Shaping a minibinder for a DNA repair methyltransferase

How does a small protein grip a surface that mixes oily side chains, charged groups and exposed backbone? Covering nonpolar atoms releases water and usually helps, but any polar group buried along the way needs a new partner. That is the problem posed by this site on the methylated-DNA--[protein]-cysteine S-methyltransferase from Zetaproteobacteria, where loops rich in small residues lie beside helices bearing both leucines and glutamates.

The target sequence is: MNASDWYTYTSPAGILRYRWNGQCCMQLCLQVKALSQPSTSNPVHDWLQAYFQGEAAALPPLAQPKTQFQARMREALWAIQPGKVMGYGELATMLHSSPRAVGQALGANPLPLLVPCHRVVAASGLGGYSGGLAWKQWLLEFEHQHWADRVADINKMRGDL

The starting binder, 72 residues long, is: MEVKKDSFIIGDEKVNLQYNKNMDGKYTIFIFRWKRVGDNYKSISLTIIKFDKEKELLKFVKKLKKYLKKLQ

Here is the predicted structure of the unmutated complex.
Amino acid sequence: MNASDWYTYTSPAGILRYRWNGQCCMQLCLQVKALSQPSTSNPVHDWLQAYFQGEAAALPPLAQPKTQFQARMREALWAIQPGKVMGYGELATMLHSSPRAVGQALGANPLPLLVPCHRVVAASGLGGYSGGLAWKQWLLEFEHQHWADRVADINKMRGDL
Amino acid sequence: MEVKKDSFIIGDEKVNLQYNKNMDGKYTIFIFRWKRVGDNYKSISLTIIKFDKEKELLKFVKKLKKYLKKLQ
């Protein structure tokens, strides 16, 4: 592993690291111990900056999926809008797979955030997340705050009560 | 406050609540609304509400659970 490929980004939710090889993003890590790493402008940095400002941006080049299943999973995940969620069962049905296989594939996602596996939840609650539940909760709250129409839902819930 | 969960079945819908104290010191409830479609649940909405104080969250939760029980 070439340590010079690793960069840090300081987000409102904490420090994250990603590996950028000059052509594509190979990996992103949300569970980061406090390390000082080089920071520089690159397509991943630019995307992260836009995302955490609540702005849509074109994805940076990403490492190609290793399997057709991974490719189909990425497409399904990218269809889930920020602030929305999908259940494991529904995703499994879309991919002609099982919830167990989908859960394993989501847990092995090397590019969390960029491939938004945090938007897949269990029917009983948030479910698991490779970046940890604190990150998953924060990301869902952040997207809910910054994307469409949830304010109307909150007002209805408070008003009806 | 540790993570708490509640579930309500209302016709072909399921409402799940998850609420806890966040790392930022605030108190949050997640309200998942699901519609049964065949053997799966499809998400209708996710609502997230944050409160500064535990008492405020618990009052809201109590009122919401009473309302949801009434609809079951």

All structures and outcomes here are computed, so they are plausible estimates and not measurements. The binder meets the target mainly through its strands. Each variant carries one or two swaps and is compared with the parent, the best design up to that point.

The predicted effect of N40Y on binding, judged against the starting design, is an improvement. In the binder's fourth strand, Asn40 rests on target Gly89 and hydrogen bonds to Thr93. Tyrosine gives up that bond but lies across Gly89, Glu90 and Thr93, and binder Lys42 gains a salt bridge to target Glu90. Glycine leaves a helix surface open, which probably suits a flat ring. This variant becomes the parent.

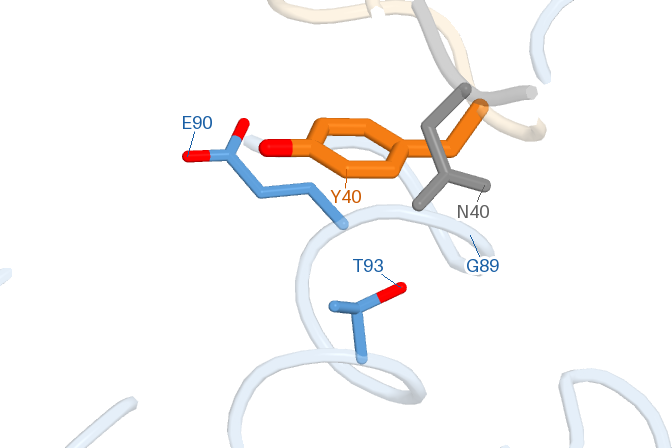
N40Y beside target Gly89, Glu90 and Thr93, with the old side chain in gray, the new one in orange and target residues in blue. Only one of the repeated predictions is pictured each time, with dashes for its possible hydrogen bonds; some don't hold up in repeat predictions, and the text doesn't count them.

When K5Q is evaluated for its effect on binding, the computed call is neutral. Lys5, in the first strand, only grazes target Ser124. Glutamine also brushes Gly125 and Leu126, but apparently holds none closely enough to matter. The parent stays.

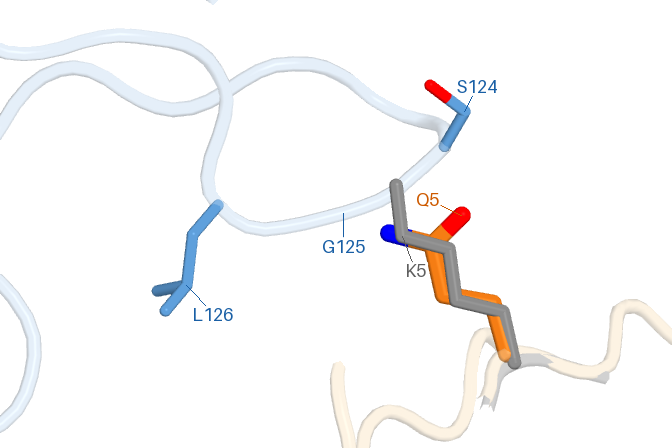
K5Q near target Ser124, Gly125 and Leu126.

Relative to the parent, M23V with W34N is predicted to disfavor complex formation. Valine preserves the contact that Met23, in a binder loop, makes with target Ala134. The third strand changes more. There Trp34 spreads over target Met86, Gly87, Val121 and Ala123 and hydrogen bonds to the Ala123 backbone, whereas asparagine hardly reaches Ala123. Losing the broad ring is the likelier cause, though the pairing prevents a firm assignment. Neither swap is kept.

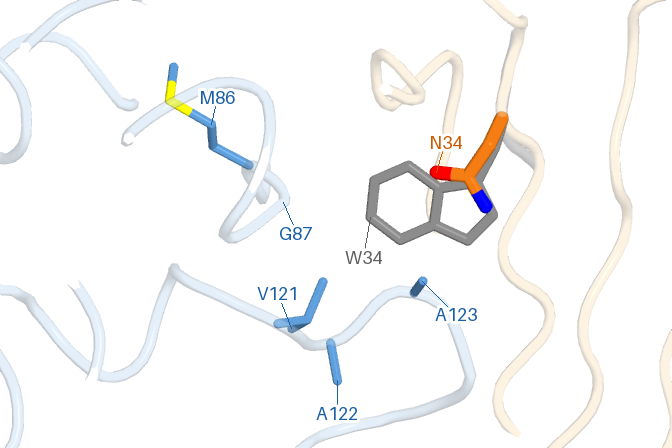
W34N with target Met86, Gly87, Val121, Ala122 and Ala123.

For I48Q with K63R, the call is greatly weakened predicted binding. Ile48, in the fourth strand, sits against target Leu140, Glu141 and His144, and its backbone hydrogen bonds to His144. Glutamine keeps only the Glu141 contact and finds a hydrogen bond to target Gln145, which may be poor payment for the rest. In the binder's helix, position 63 skims target Leu161 as either lysine or arginine. The pair is dropped.

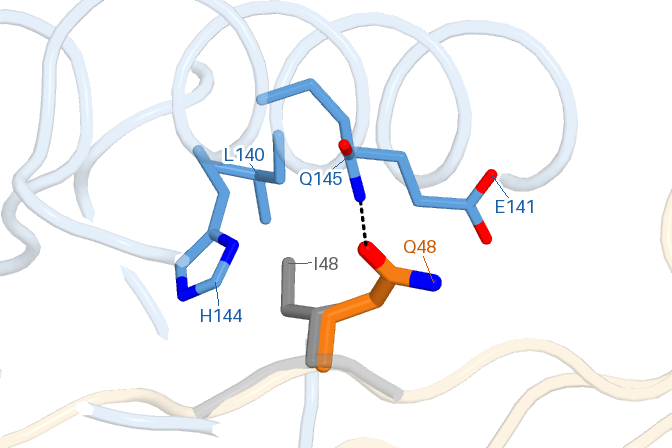
I48Q with target Leu140, Glu141, His144 and Gln145.

With K5T and W34Y included, the binder is expected to underperform the parent. Thr5 remains at the fringe of target Ser124. Tyr34, though aromatic, loses tryptophan's packing and backbone hydrogen bond and makes only glancing contact with target Val121 and Ala122. This suggests that a single ring cannot span the patch as the fused rings do. The parent is retained.

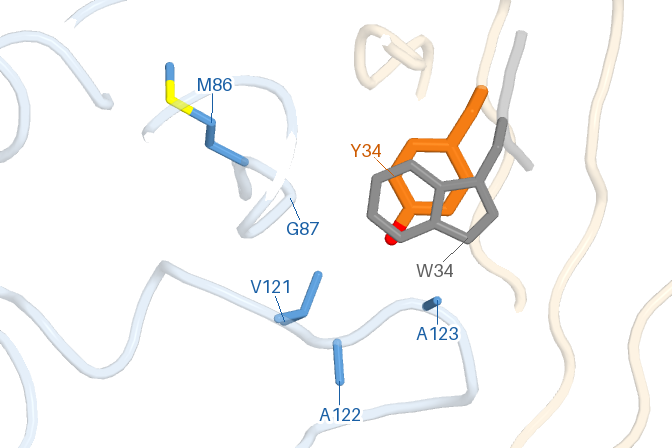
W34Y with target Met86, Gly87, Val121, Ala122 and Ala123.

The modelled effect of F30S on binding is a reduction. From the third strand, Phe30 lies against target Leu126, Gln137 and Leu140, linking a loop to a helix. Serine just reaches Gln137 and leaves both leucines behind. Because this swap comes alone, it is direct evidence for keeping Phe30, presumably for the nonpolar surface it covers.

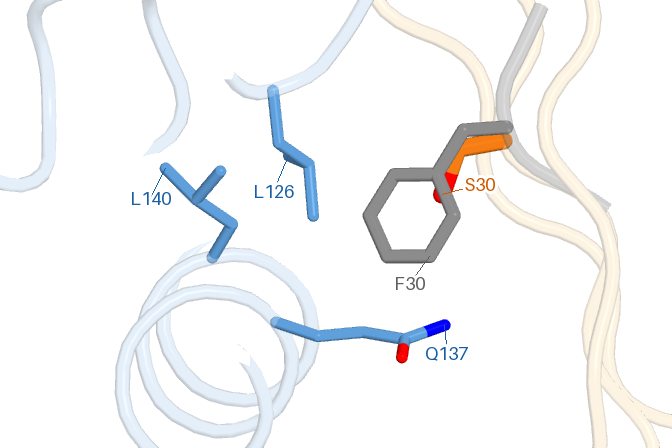
F30S with target Leu126, Gln137 and Leu140.

F32Q and I48R are evaluated together, and the prediction is strongly unfavorable. In the parent, third-strand Phe32 covers target Val121, Gly125 and Leu126, while Ile48 meets the target helix around Leu140. The variant cannot be placed reliably on the target, so its contacts are unknown. Making two hydrophobic positions polar at once plausibly undermines the interface, and both swaps are discarded.

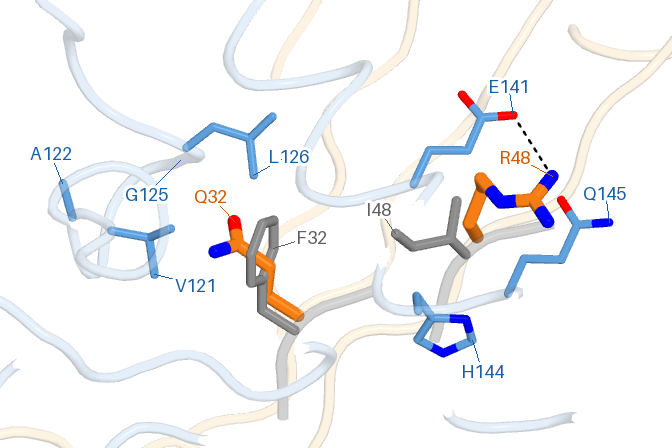
F32Q and I48R with target Val121, Gly125, Leu126, Glu141 and His144.

I49K seems, in the prediction, to leave complex formation unaffected. Like isoleucine, lysine at this fourth-strand position leans on target Ile154, probably through its hydrocarbon stem. Its charge comes close to target Arg158, but binder Arg33 gains a salt bridge to target Asp153, and binder Tyr67 meets target Met157. These changes may cancel. The parent keeps Ile49.

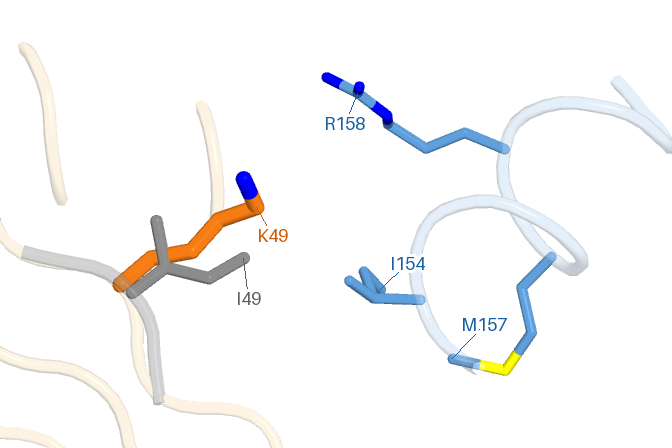
I49K with target Ile154, Met157 and Arg158.

For K5E, predicted binding is essentially unchanged. Glutamate skims target Ser124 and Gly125, much as lysine skims Ser124. A few contacts lapse elsewhere, including a hydrogen bond from binder Thr28 to target Glu141, without evident cost. Tolerance of a charge reversal suggests a peripheral position, and the swap is not adopted.

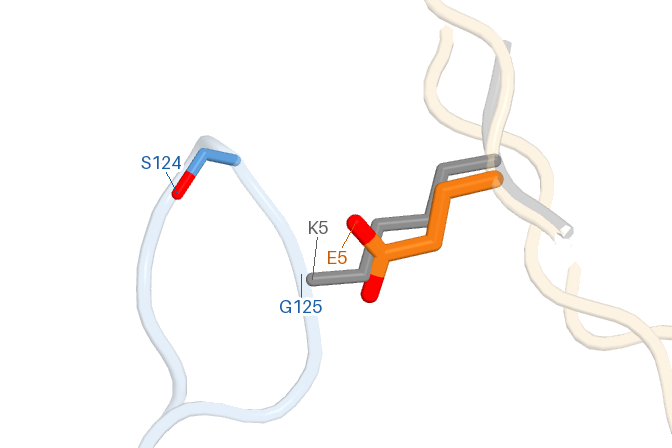
K5E near target Ser124 and Gly125.

Carrying Y40N and K50R, the binder is predicted to fall behind the parent. Asn40 recovers its hydrogen bond to target Thr93 but no longer covers Glu90, and the salt bridge from binder Lys42 disappears. Further along the strand, Arg50 maintains lysine's salt bridge to target Glu141 without the accompanying packing. Arginine may share the blame, but the result mirrors the earlier gain from N40Y. Tyr40 and Lys50 stay.

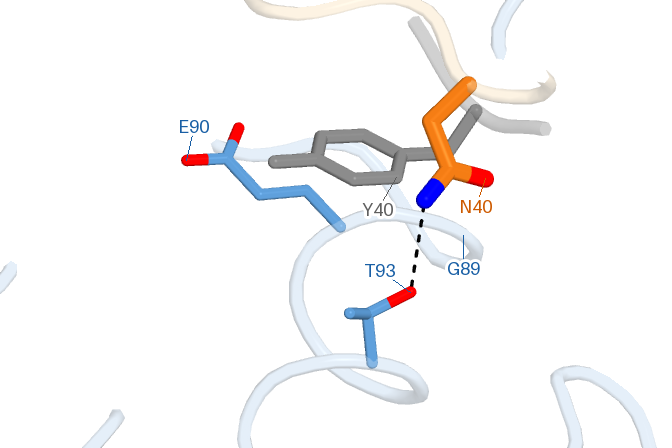
Y40N with target Gly89, Glu90 and Thr93.

Judged against the parent, the effect of F32D is a large reduction in predicted binding. Aspartate loses the ring's contact with target Val121 and only brushes Gly125 and Leu126. Nearby, binder Trp34 loses its hydrogen bond to the target Ala123 backbone, while binder Lys14 gains one. A carboxylate is costly to strip of water, and this nonpolar patch probably offers little in return. Phe32 remains.

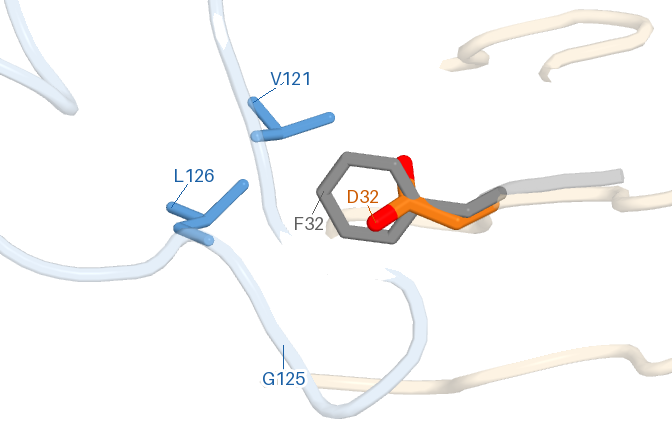
F32D with target Val121, Gly125 and Leu126.

On evaluation of Q18L with D24Y, the computed call is neutral. In the second strand, leucine still rests on target Leu126 but cannot reproduce glutamine's hydrogen bond to its backbone. Loop residue Asp24 has no consistent partner, whereas Tyr24 reaches target Trp138. A gain may offset a loss, or both may be small. Neither swap is carried forward.

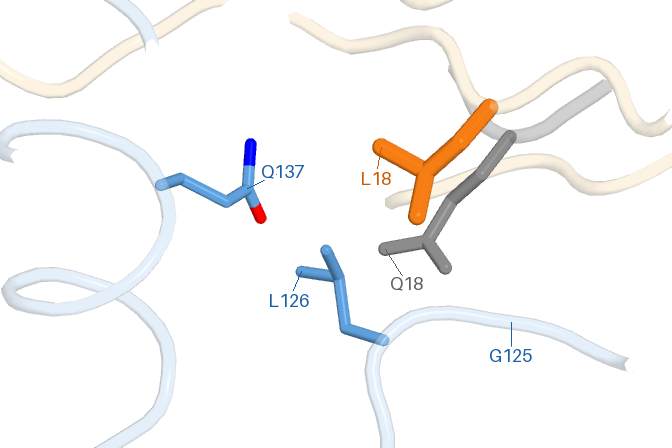
Q18L with target Gly125, Leu126 and Gln137.

Relative to the parent, L46D with T47H is predicted to disfavor complex formation severely. These fourth-strand neighbors both lose nonpolar partners: Leu46 its contact with target Val85, and Thr47 its contact with target Ile154. Asp46 keeps a backbone hydrogen bond to target His144 and adds one from its side chain, while His47 merely grazes that residue. Binder Trp34 and Ile48 also lose their hydrogen bonds to the target, suggesting a wider disturbance that cannot be pinned on either swap. Both are rejected.

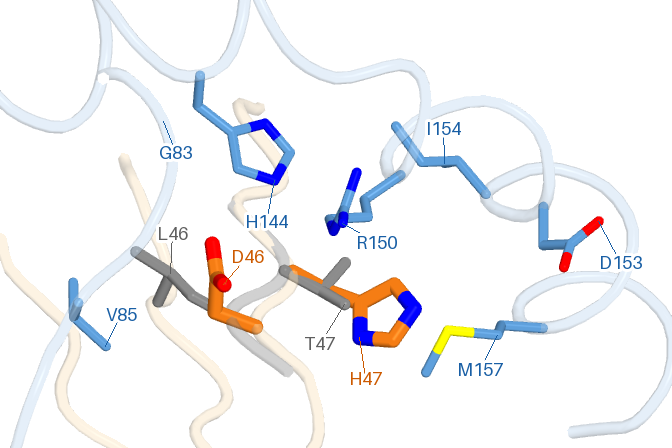
L46D and T47H amid target residues including Val85, His144 and Ile154.

For Q18S with I48A, the modelled binding call is about unchanged. Ser18 loses the hydrogen bond to the target Leu126 backbone. Ala48 still touches target Glu141 and His144 but gives up Leu140 and the backbone bond to His144. The contacts do not explain why these losses cost so little. Still, the result implies that isoleucine's bulk is dispensable, so any harm from glutamine or arginine here more likely comes from inserting a long polar group. The parent stands.

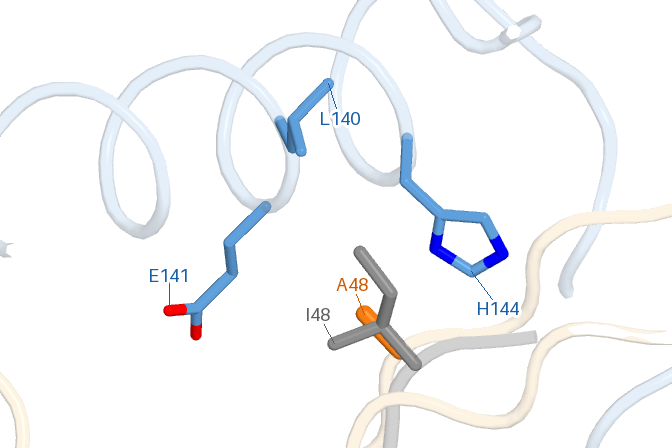
I48A with target Leu140, Glu141 and His144.

With M23W and F51Y in place, the binder is expected to track the parent closely. Trp23 retains methionine's contact with target Ala134 and adds Trp138. In the fourth strand, Phe51 scarcely meets target Arg158, and tyrosine has no lasting contact. As with Tyr24, reaching Trp138 from this binder loop brings no evident net benefit, and the swaps are set aside.

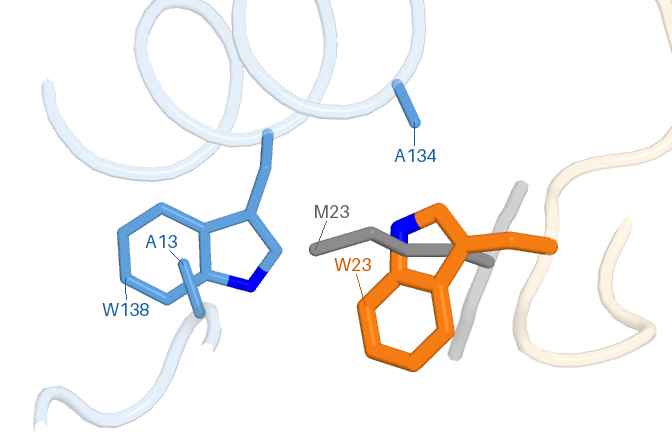
M23W with target Ala13, Ala134 and Trp138.

The predicted effect of K42R on binding is neutral. Both side chains form a salt bridge from the fourth strand to target Glu90, and arginine also lies against it. Either positive group appears adequate, so Lys42 stays.

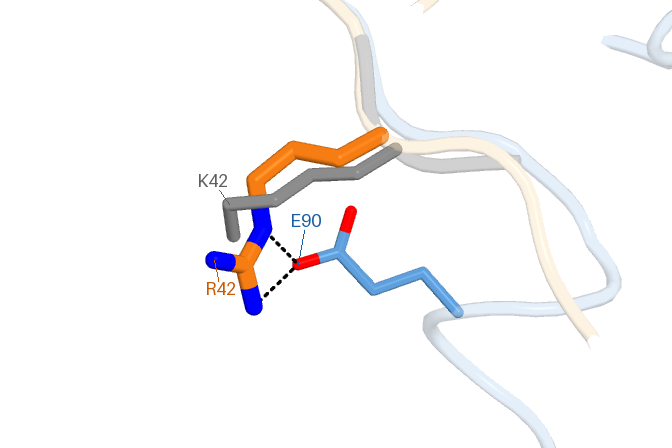
K42R with target Glu90.

N16T and Q18E are evaluated as a pair, and the predicted call is favorable. Both second-strand positions keep their roles. Thr16 hydrogen bonds to the target Ala123 backbone and rests on Ser124, while Glu18 touches target Leu126 and bonds to its backbone. Binder Trp34 gains contact with target Ala122, although binder Leu46, Ile48 and Lys50 each give up some contact. These shifts offer no clear explanation. Threonine's preference for strands might steady the binder, but neither swap is tested alone. Both are carried forward.

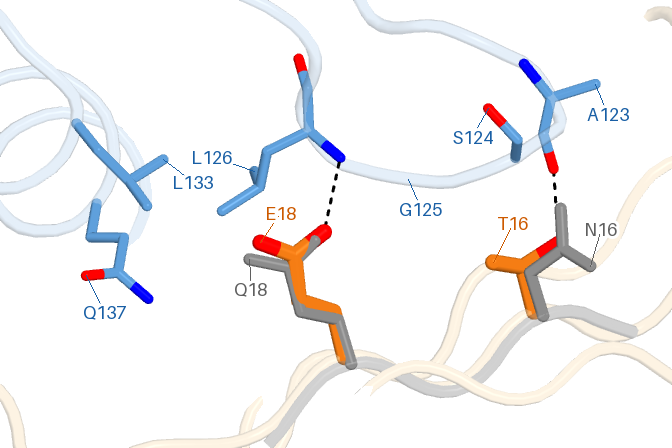
N16T and Q18E with target Ala123, Ser124, Gly125, Leu126, Leu133 and Gln137.

The best design overall therefore combines N16T, Q18E and N40Y. It is predicted to bind far better than the starting design, and its interface is modelled with confidence.

Its sequence is: MEVKKDSFIIGDEKVTLEYNKNMDGKYTIFIFRWKRVGDYYKSISLTIIKFDKEKELLKFVKKLKKYLKKLQ

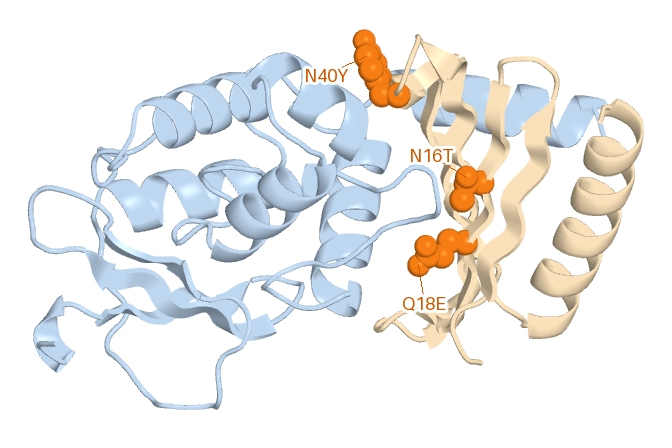
The whole final complex, with the target in pale blue, the binder in pale orange and the side chains changed by N16T, Q18E and N40Y as orange spheres.

Against this target, the predictions favor aromatic side chains displayed on the binder's strands. Phe30 covers target Leu126 and Leu140, Phe32 covers target Val121 and Leu126, and Tyr40 lies on the target helix at Gly89. Single swaps support each of these. Trp34, bridging the target loops around Met86 and Ala123, also looks important, although its evidence comes from paired swaps.

Around these rings, the predictions favor polar groups with suitable partners: Thr16 and Glu18 together along the target's loop backbone, and positive side chains at binder positions 42 and 50 facing target Glu90 and Glu141. Binder position 48 appears to suit a nonpolar residue, even a small one, and Leu46 and Thr47 are safest left as they are. Positions 5, 23 and 49 accept some change without benefit. The changes to avoid are shrinking the central rings and placing charged or long polar groups on nonpolar patches, even when they bring a new hydrogen bond.